The starting design is an 81-residue helical minibinder, modelled with its third and fourth helices lying against a paraflagellar rod component. Every structure and binding effect here comes from computation, and none from experiment.

Target sequence: MSAMNLVVSITCNPPAISIFGPIKESTIDRLNETIPNSCSTTNTGNTPFALVRKEDPPRWFGELRTQFATEDIGTSTLFVAVLDVLEEEGAWKLRDSASMNHDNGKITYKFFFVRGAH

Starting design: SVIEELEELISTLEELQRTGKVTEEELKEIVERVIKVSEKFRELKPVVENLKGYSPKDPKAAVILLLRLVEYLYRQAKAAQ

Computed backbone of the complex, before any changes:
């Protein structure tokens, strides 16, 4: 039995999101709908956000650059919105998470997911 | 138990969302309860750390966001039974 792995890396603030692994485009579409509405501000409906394909390394990448520097609860709800979409749409199970503080004051959060290949 | 606390939090937050009436003090108490219960989920340490020091600025938005978080935790707790 083989398992597929997915890593979501989010560097805050403002949030920059990288997704590594075999995620489906339909799941990306759901994330694009959900992420801009997960911030703590009341005016999230017009926020441009799209995960785009990048290389070196191969990944999906998107940023919430402007007034969407998230507050503490907004950051947490962003995390669970991503987790929720991945679990519901892609059947990914969260196995672990970690954070790393950088010298410039930014924090990178990593979430590690598994899914059976069957 | 964790599941009982999450069920109580969901019920509380759903009522607050429905009425739209919540005080800053009520929200702070709810946030503290959410932090405490979420510490039981070790794979979610970054989520818990971000909640510490939270001070709600928009009570109605905070209720919506907290409910999403607690519903997620509840699903995780039920799946682990």
């Amino acid at each position: 039995m083989s398992a597929m792995n997915l890593v979501v890396s989010i560097t805050c603030n403002p949030p920059a999101i990288s997704i590594f692994g075999p995620i489906k485009e339909s799941t990306i579409d759901r994330l694009n709908e959900t992420i801009p509405n997960s911030c703590s501000t009341t005016n999230t409906g017009n926020t441009p956000f799209a995960l785009v394909r990048k290389e070196d390394p191969p990944r999906w990448f998107g940023e919430l650059r402007t007034q969407f520097a998230t507050e503490d609860i907004g950051t947490s709800t962003l995390f669970v919105a991503v987790l929720d979409v991945l679990e519901e749409e892609g059947a990914w199970k969260l196995r672990d998470s970690a954070s790393m503080n950088h010298d410039n004051g930014k924090i990178t959060y990593k979430f590690f997911f598994v899914r059976g290949a069957h | 138990s964790v599941i009982e606390e999450l069920e109580e939090l969901i019920s509380t937050l759903e009522e607050l969302q429905r009425t739209g009436k919540v005080t800053e003090e009520e929200l702070k108490e709810i946030v503290e309860r959410v932090i405490k219960v979420s510490e039981k989920f070790r794979e979610l340490k970054p989520v818990v750390e971000n909640l510490k020091g939270y001070s709600p600025k928009d009570p109605k938005a905070a209720v919506i966001l907290l409910l999403r978080l607690v519903e997620y935790l509840y699903r995780q707790a039920k799946a682990a039974q």

On the binder's third helix, Pro46 rests on target strand residues Ser97, Tyr109 and Phe111, Val47 meets target Phe79, and Asn50 hydrogen-bonds to target Tyr109. On the fourth, Leu65, Leu69 and Tyr72 follow the target helix bearing Ile73, Val80 and Leu83, while binder Arg75 and Gln76 reach target Asp84 and Glu87. Each step mutates the running best, which begins as this design.

Step 1 combines R68E and L69M, and is predicted to destabilize the complex greatly. Binder Arg68 starts out hydrogen-bonded to the backbone of target Asn37, with Leu69 against target Val80. The mutations reverse a charge and introduce a more flexible side chain, but the variant cannot be placed reliably, so the cause is unclear.

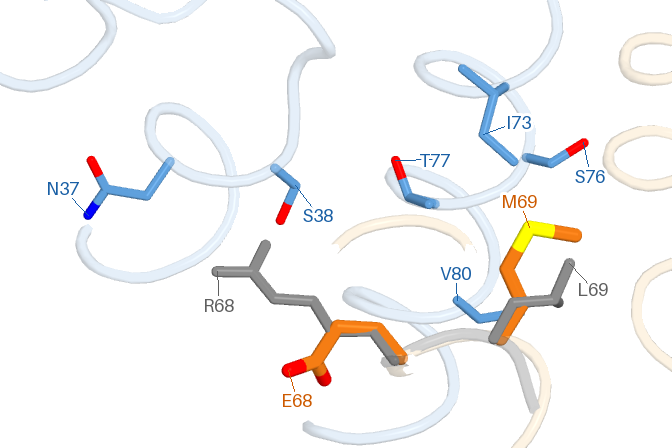
R68E and L69M overlaid on the earlier pose near target Asn37 and Val80, with old side chains gray, new ones orange and target residues blue. Dashes in these pictures mark polar contacts in a single prediction; the text counts only contacts that most of the models share.

In step 2, N50F is predicted to destabilize the complex. The phenyl ring lies against target Asp72, Thr75, Phe79 and Tyr109 but cannot keep asparagine's hydrogen bond to Tyr109, and binder Arg68 loses its bond to target Asn37. In this setting, the added packing apparently does not repay the polar losses.

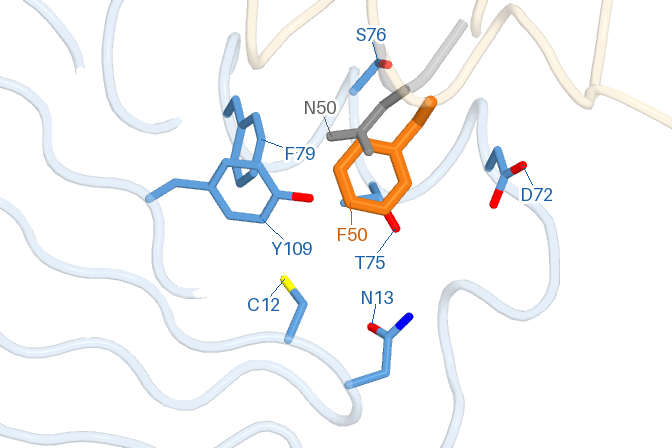
N50F among target Asp72, Thr75, Phe79 and Tyr109.

Step 3, A61H with R68H, is also expected to destabilize the complex. Both sit on the fourth helix, where Ala61 has no consistent target partner. Histidine may be too short to replace arginine's bond to target Asn37, though no dependable pose is available to check this.

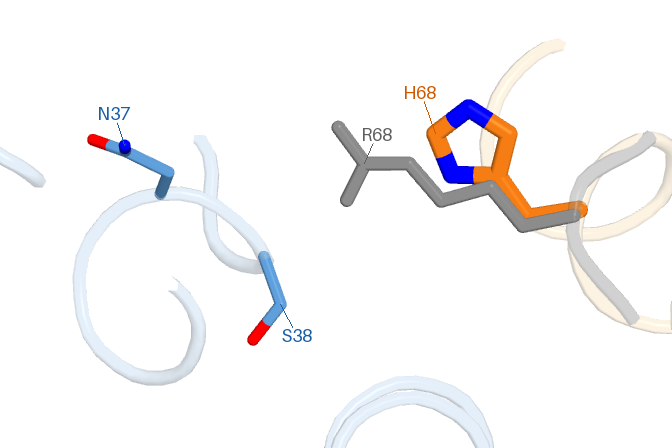
R68H beside target Asn37 and Ser38.

Pairing V47H with R68L in step 4 is predicted to destabilize the complex. A polar ring replaces the valine that meets target Phe79, and leucine's side chain cannot hydrogen-bond to target Asn37. Either could matter, and the variant's placement is uncertain.

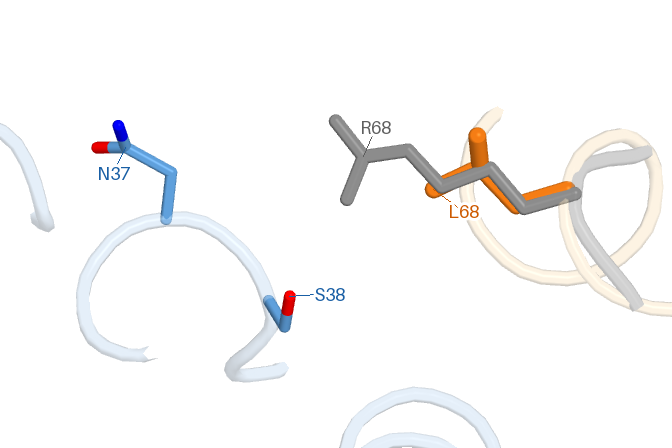
R68L overlaid on the earlier pose, near target Asn37 and Ser38.

Step 5, Y54F, leaves predicted stability about the same. This loop tyrosine lies on target Asp72 and Ile73, and phenylalanine keeps only Ile73. The hydroxyl seems to add little at this stage, and the mutation is not carried forward.

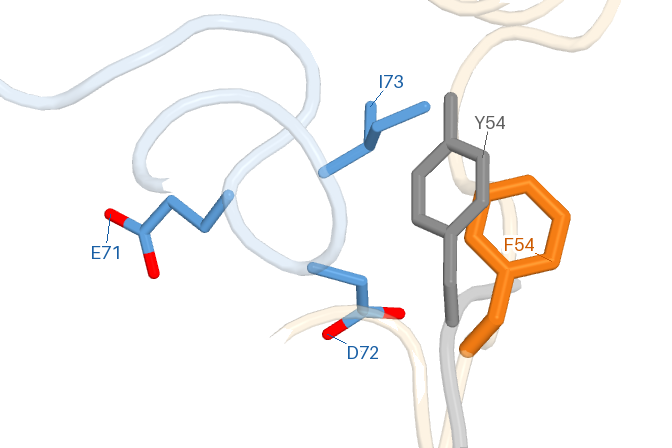
Y54F next to target Glu71, Asp72 and Ile73.

For step 6, L16Y with N50F, the prediction is a destabilized complex. Leu16, on the binder's first helix, has no regular contact with the target, while phenylalanine again removes the group that bonds to target Tyr109. The model settles on no trustworthy arrangement that would explain more.

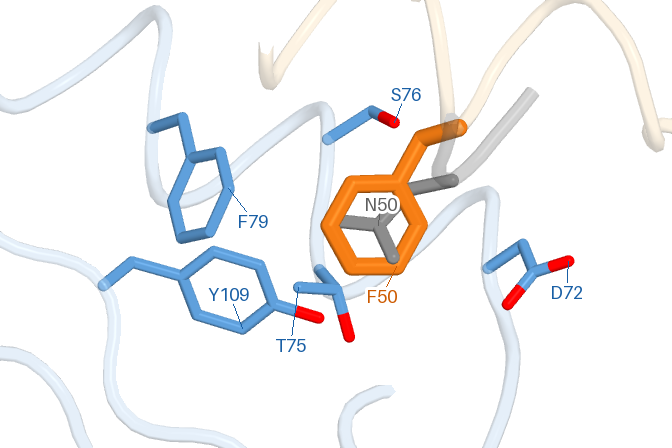
N50F with target Asp72, Ser76, Phe79 and Tyr109.

Step 7 introduces V47Y and L65Y, which are predicted to destabilize the complex severely. Binder Val47 sits against target Phe79, and Leu65 against target Ile73 and Thr77. Bulky rings may crowd this helical surface, but their contacts cannot be assigned with confidence.

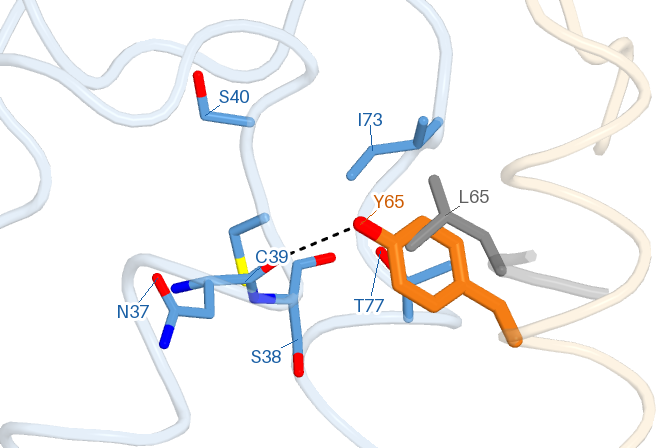
L65Y near target Ser38, Ile73 and Thr77.

In step 8, P46A and S55N are predicted to stabilize the complex, and both enter the running best. Ala46 keeps proline's contacts with target Ser97, Tyr109 and Phe111, adds Ala98, and hydrogen-bonds through its backbone to Ser97. The backbones of binder Glu43 and Lys45 also gain bonds to that serine. Binder Val47 picks up target Phe111 but loses its bond to Ser76, and binder Leu69 leaves target Val80.

Unlike proline, alanine has a backbone NH, which may help the start of the helix dock against the target strand. Asn55, in a binder loop, only grazes target Glu71 and Asp72, but the step does not separate the two mutations.

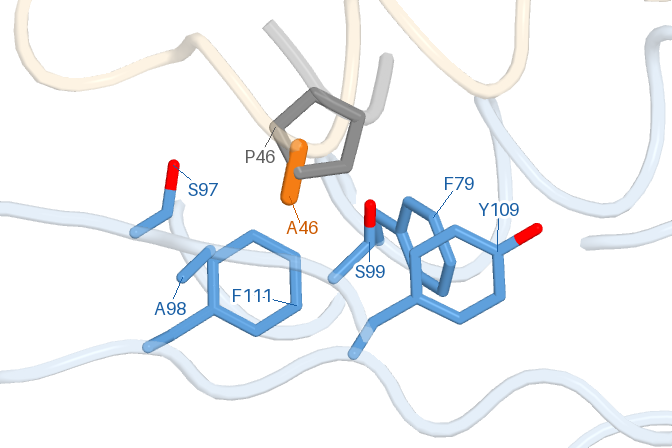
P46A beside target Ser97, Ala98, Tyr109 and Phe111.

Step 9, A46Y, is predicted to destabilize the complex sharply. Tyrosine reaches target Ser99 but gives up Phe111 and the backbone bond to Ser97, and the bonds just gained by binder Glu43 and Lys45 disappear. The large ring probably holds the binder's backbone away from the strand.

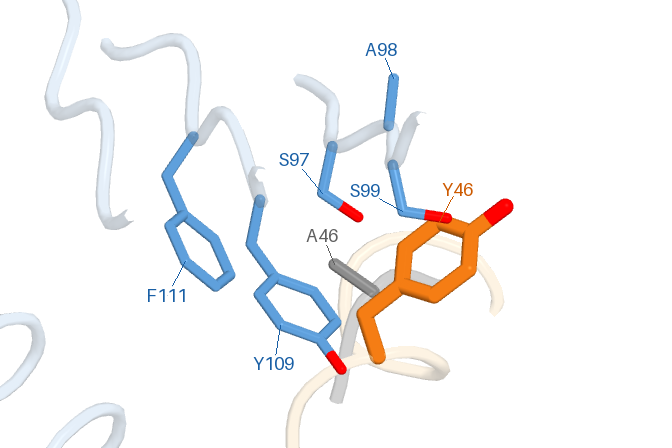
A46Y against target Ser97, Ser99, Tyr109 and Phe111.

With K45S in step 10, computed stability is essentially unchanged, and lysine stays. Serine preserves the backbone bond to target Ser97 and adds a side-chain bond to the same residue. This suggests that the position contributes mainly through its backbone.

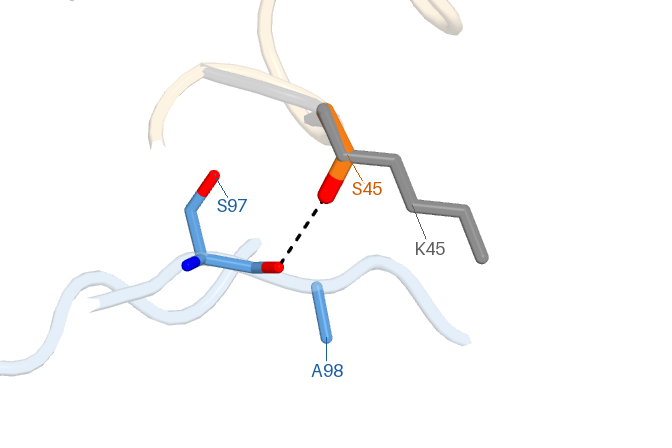
K45S alongside target Ser97 and Ala98.

Step 11 joins V47Y to G53R and is expected to destabilize the complex. Tyr47 trades target Phe111 for Ser76 and Val80, bonding to the Ser76 backbone, while Arg53 finds target Ile107 where glycine had no lasting partner. Binder Ala46, however, comes off target Tyr109 and Phe111. The added bulk on the third helix may disturb its fit against the strands.

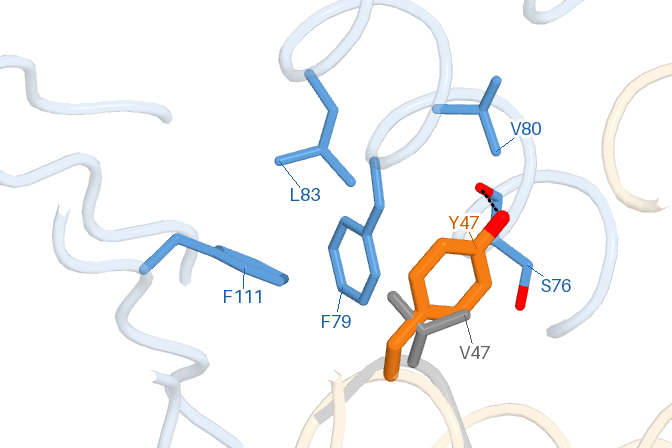
V47Y among target Ser76, Phe79, Val80 and Phe111.

Step 12 makes N50F on the current running best, is predicted to stabilize the complex greatly, and is carried forward. By now Asn50 lies against target Thr75, Phe79 and Tyr109 and hydrogen-bonds to Ser76 and Tyr109. Phenylalanine gives up those bonds but packs against all these residues and target Asp72. Binder Tyr54 leaves target Ile73 and bonds to Ser76, while binder Pro56 and Ala61 gain target Ile73 and Thr42, respectively.

The same mutation is unfavorable in step 2, so its value depends on P46A, S55N or both. Plausibly, the altered seating lets the ring fill a partly aromatic pocket while Tyr54 takes over the polar role.

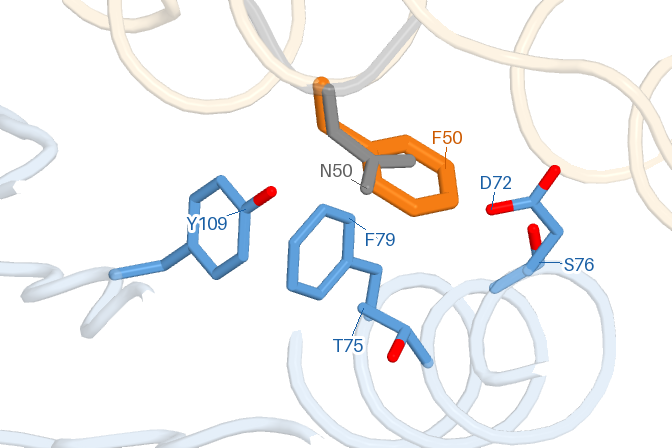
N50F amid target Thr75, Ser76, Phe79 and Tyr109.

A61G and L65V, in step 13, are predicted to destabilize the complex. Both original side chains rest on target Thr42 and Ile73. Glycine merely brushes Ile73, and valine keeps only target Ser76, so trimming both probably leaves the fourth helix underpacked.

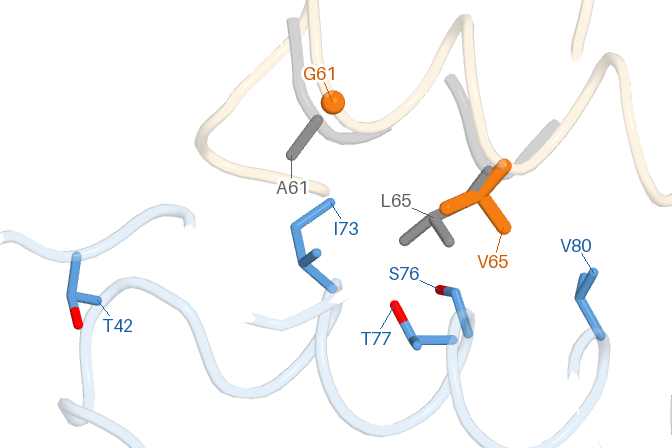
L65V and A61G facing target Thr42, Ile73 and Ser76.

Step 14 tests L16Y alone, and a large destabilization is predicted. Neither side chain touches the target consistently, yet binder Val47, Tyr54 and Pro56 lose contacts with target Phe79, Ser76 and Ile73, respectively. The effect looks indirect, perhaps through the packing of the binder's own helices.

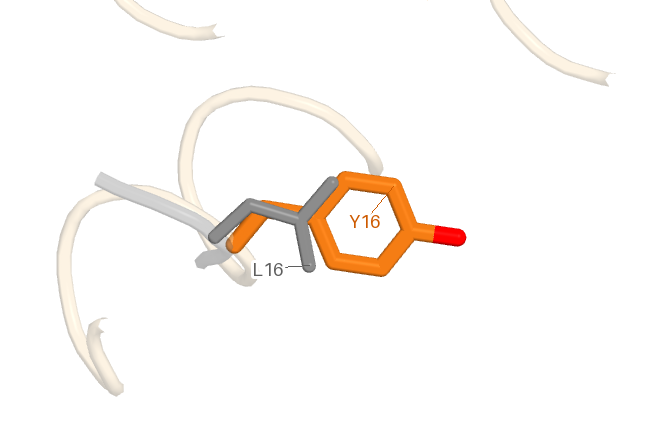
L16Y, with no target residue near enough to draw.

In step 15, P59L with L65V has little effect on predicted stability and is not kept. Binder position 59 stays off the interface, while Val65 loses target Thr42 and Ile73, retains Ser76 and gains Thr77. Valine seems tolerable here, at least alongside Leu59.

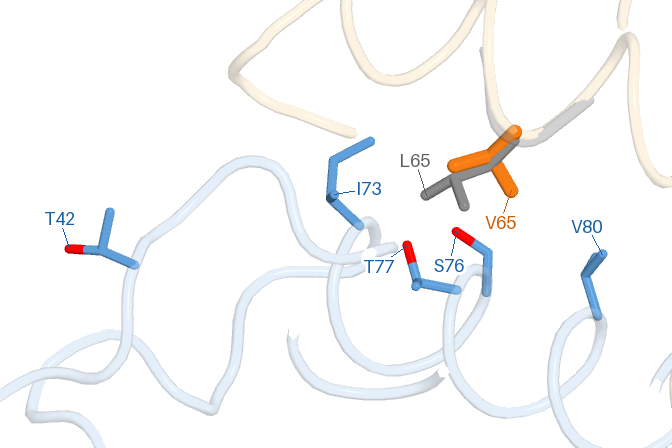
L65V near target Ile73, Ser76 and Thr77.

Step 16, I64E, is predicted to be about neutral, so isoleucine remains. Its packing on target Thr41 and Thr42 gives way to glutamate hydrogen bonds with target Ser40. Binder Ala61 and Leu65 also leave target Thr42, so polar gains may simply offset lost packing.

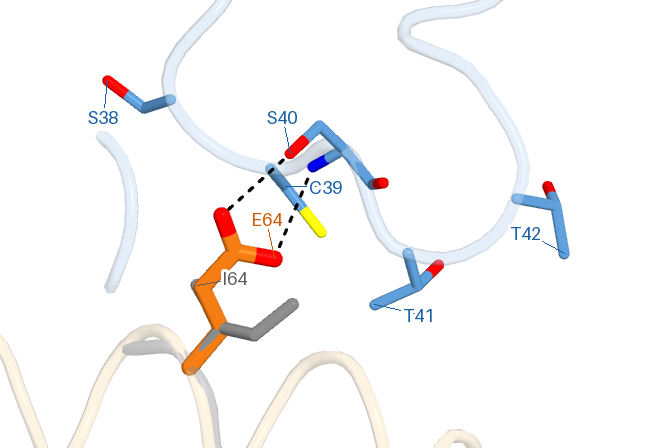
I64E beside target Ser40, Thr41 and Thr42.

On its own in step 17, A61G is predicted to destabilize the complex. Removing the methyl group ends contact with target Thr42 and Ile73, and binder Tyr54, Asn55 and Pro56 lose interactions too. Glycine may both leave a gap and loosen the helix beside that loop, which would also fit step 13.

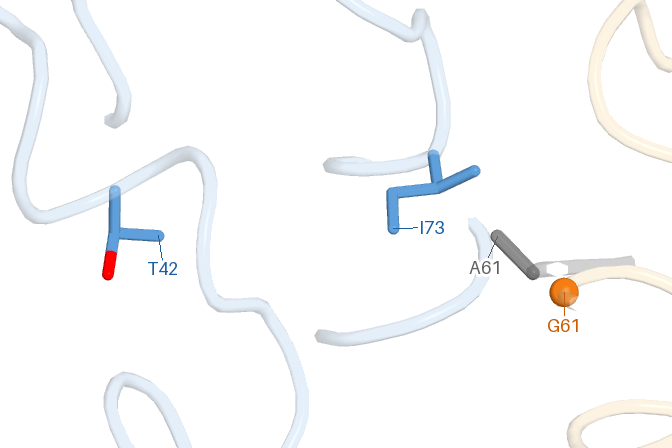
A61G opposite target Thr42 and Ile73.

F50V, in step 18, is expected to destabilize the complex strongly. Valine still meets target Thr75, Phe79 and Tyr109 but not Asp72 or Ser76. Binder Ala46 loses packing on target Ser97 and Ala98, and Tyr54 its bond to target Ser76. Hydrophobic character alone appears insufficient without the ring's reach.

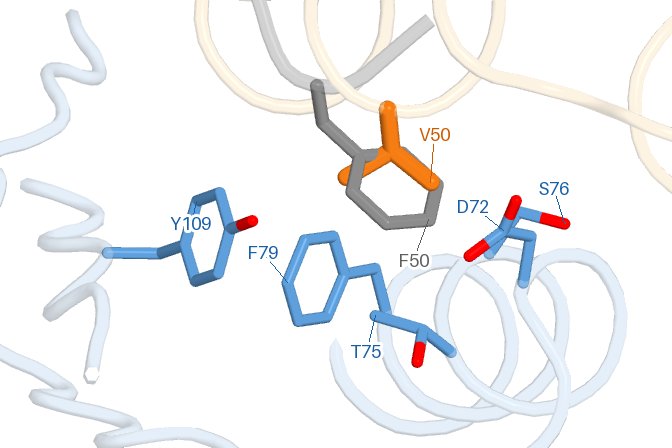
F50V among target Asp72, Ser76, Phe79 and Tyr109.

Step 19 combines E43D with A61S, and the complex is predicted to be heavily destabilized. Asp43 keeps glutamate's contacts with target Leu94, Arg95 and Ser97. Ser61 holds target Ile73 but loses Thr42, and binder Tyr54 and Asn55 lose their bonds to target Ser76 and Asp72. A hydroxyl may fit poorly at position 61, but the shorter acid at 43 cannot be excluded as a cause.

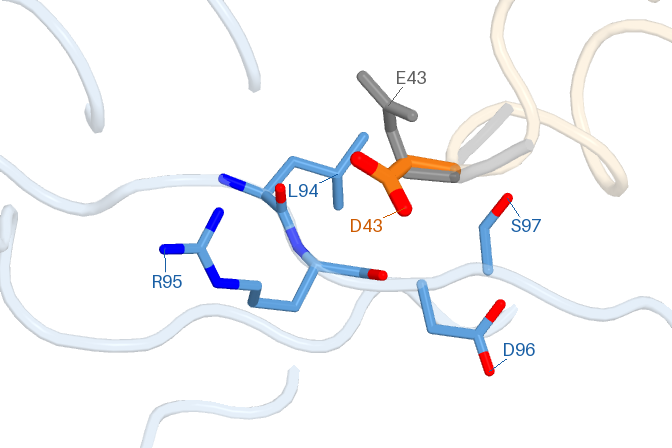
E43D along target Leu94, Arg95 and Ser97.

The overall best is the design from step 12, carrying P46A, N50F and S55N. Its interface is modelled with confidence, and its complex is predicted to be far more stable than the starting one.

Final design: SVIEELEELISTLEELQRTGKVTEEELKEIVERVIKVSEKFRELKAVVEFLKGYNPKDPKAAVILLLRLVEYLYRQAKAAQ

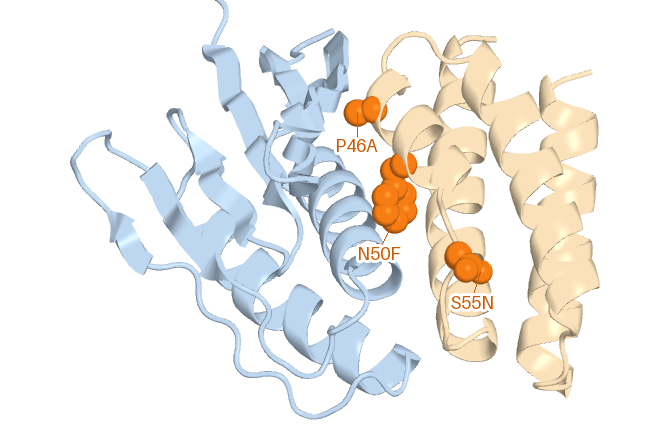
The whole final complex, with the target pale blue, the binder pale orange and side chains changed from the start as orange spheres.

Against this target, the predictions favor a binder whose backbone at positions 43, 45 and 46 hydrogen-bonds to target Ser97, with a small alanine at 46 against target Tyr109 and Phe111. Once Ala46 and Asn55 are present, they favor phenylalanine at 50, between the target helix and Tyr109. The best design also keeps a compact valine at 47, alanine at 61 against target Thr42 and Ile73, an aliphatic side chain at 65, and Arg75 paired with target Asp84 and Glu87. Binder positions 45 and 64 appear more forgiving.

The predictions argue against tyrosine at binder positions 16 or 46, valine at 50 and glycine at 61. Rings at 47 and replacements for Arg68 also fare poorly, though each is tested only alongside another mutation.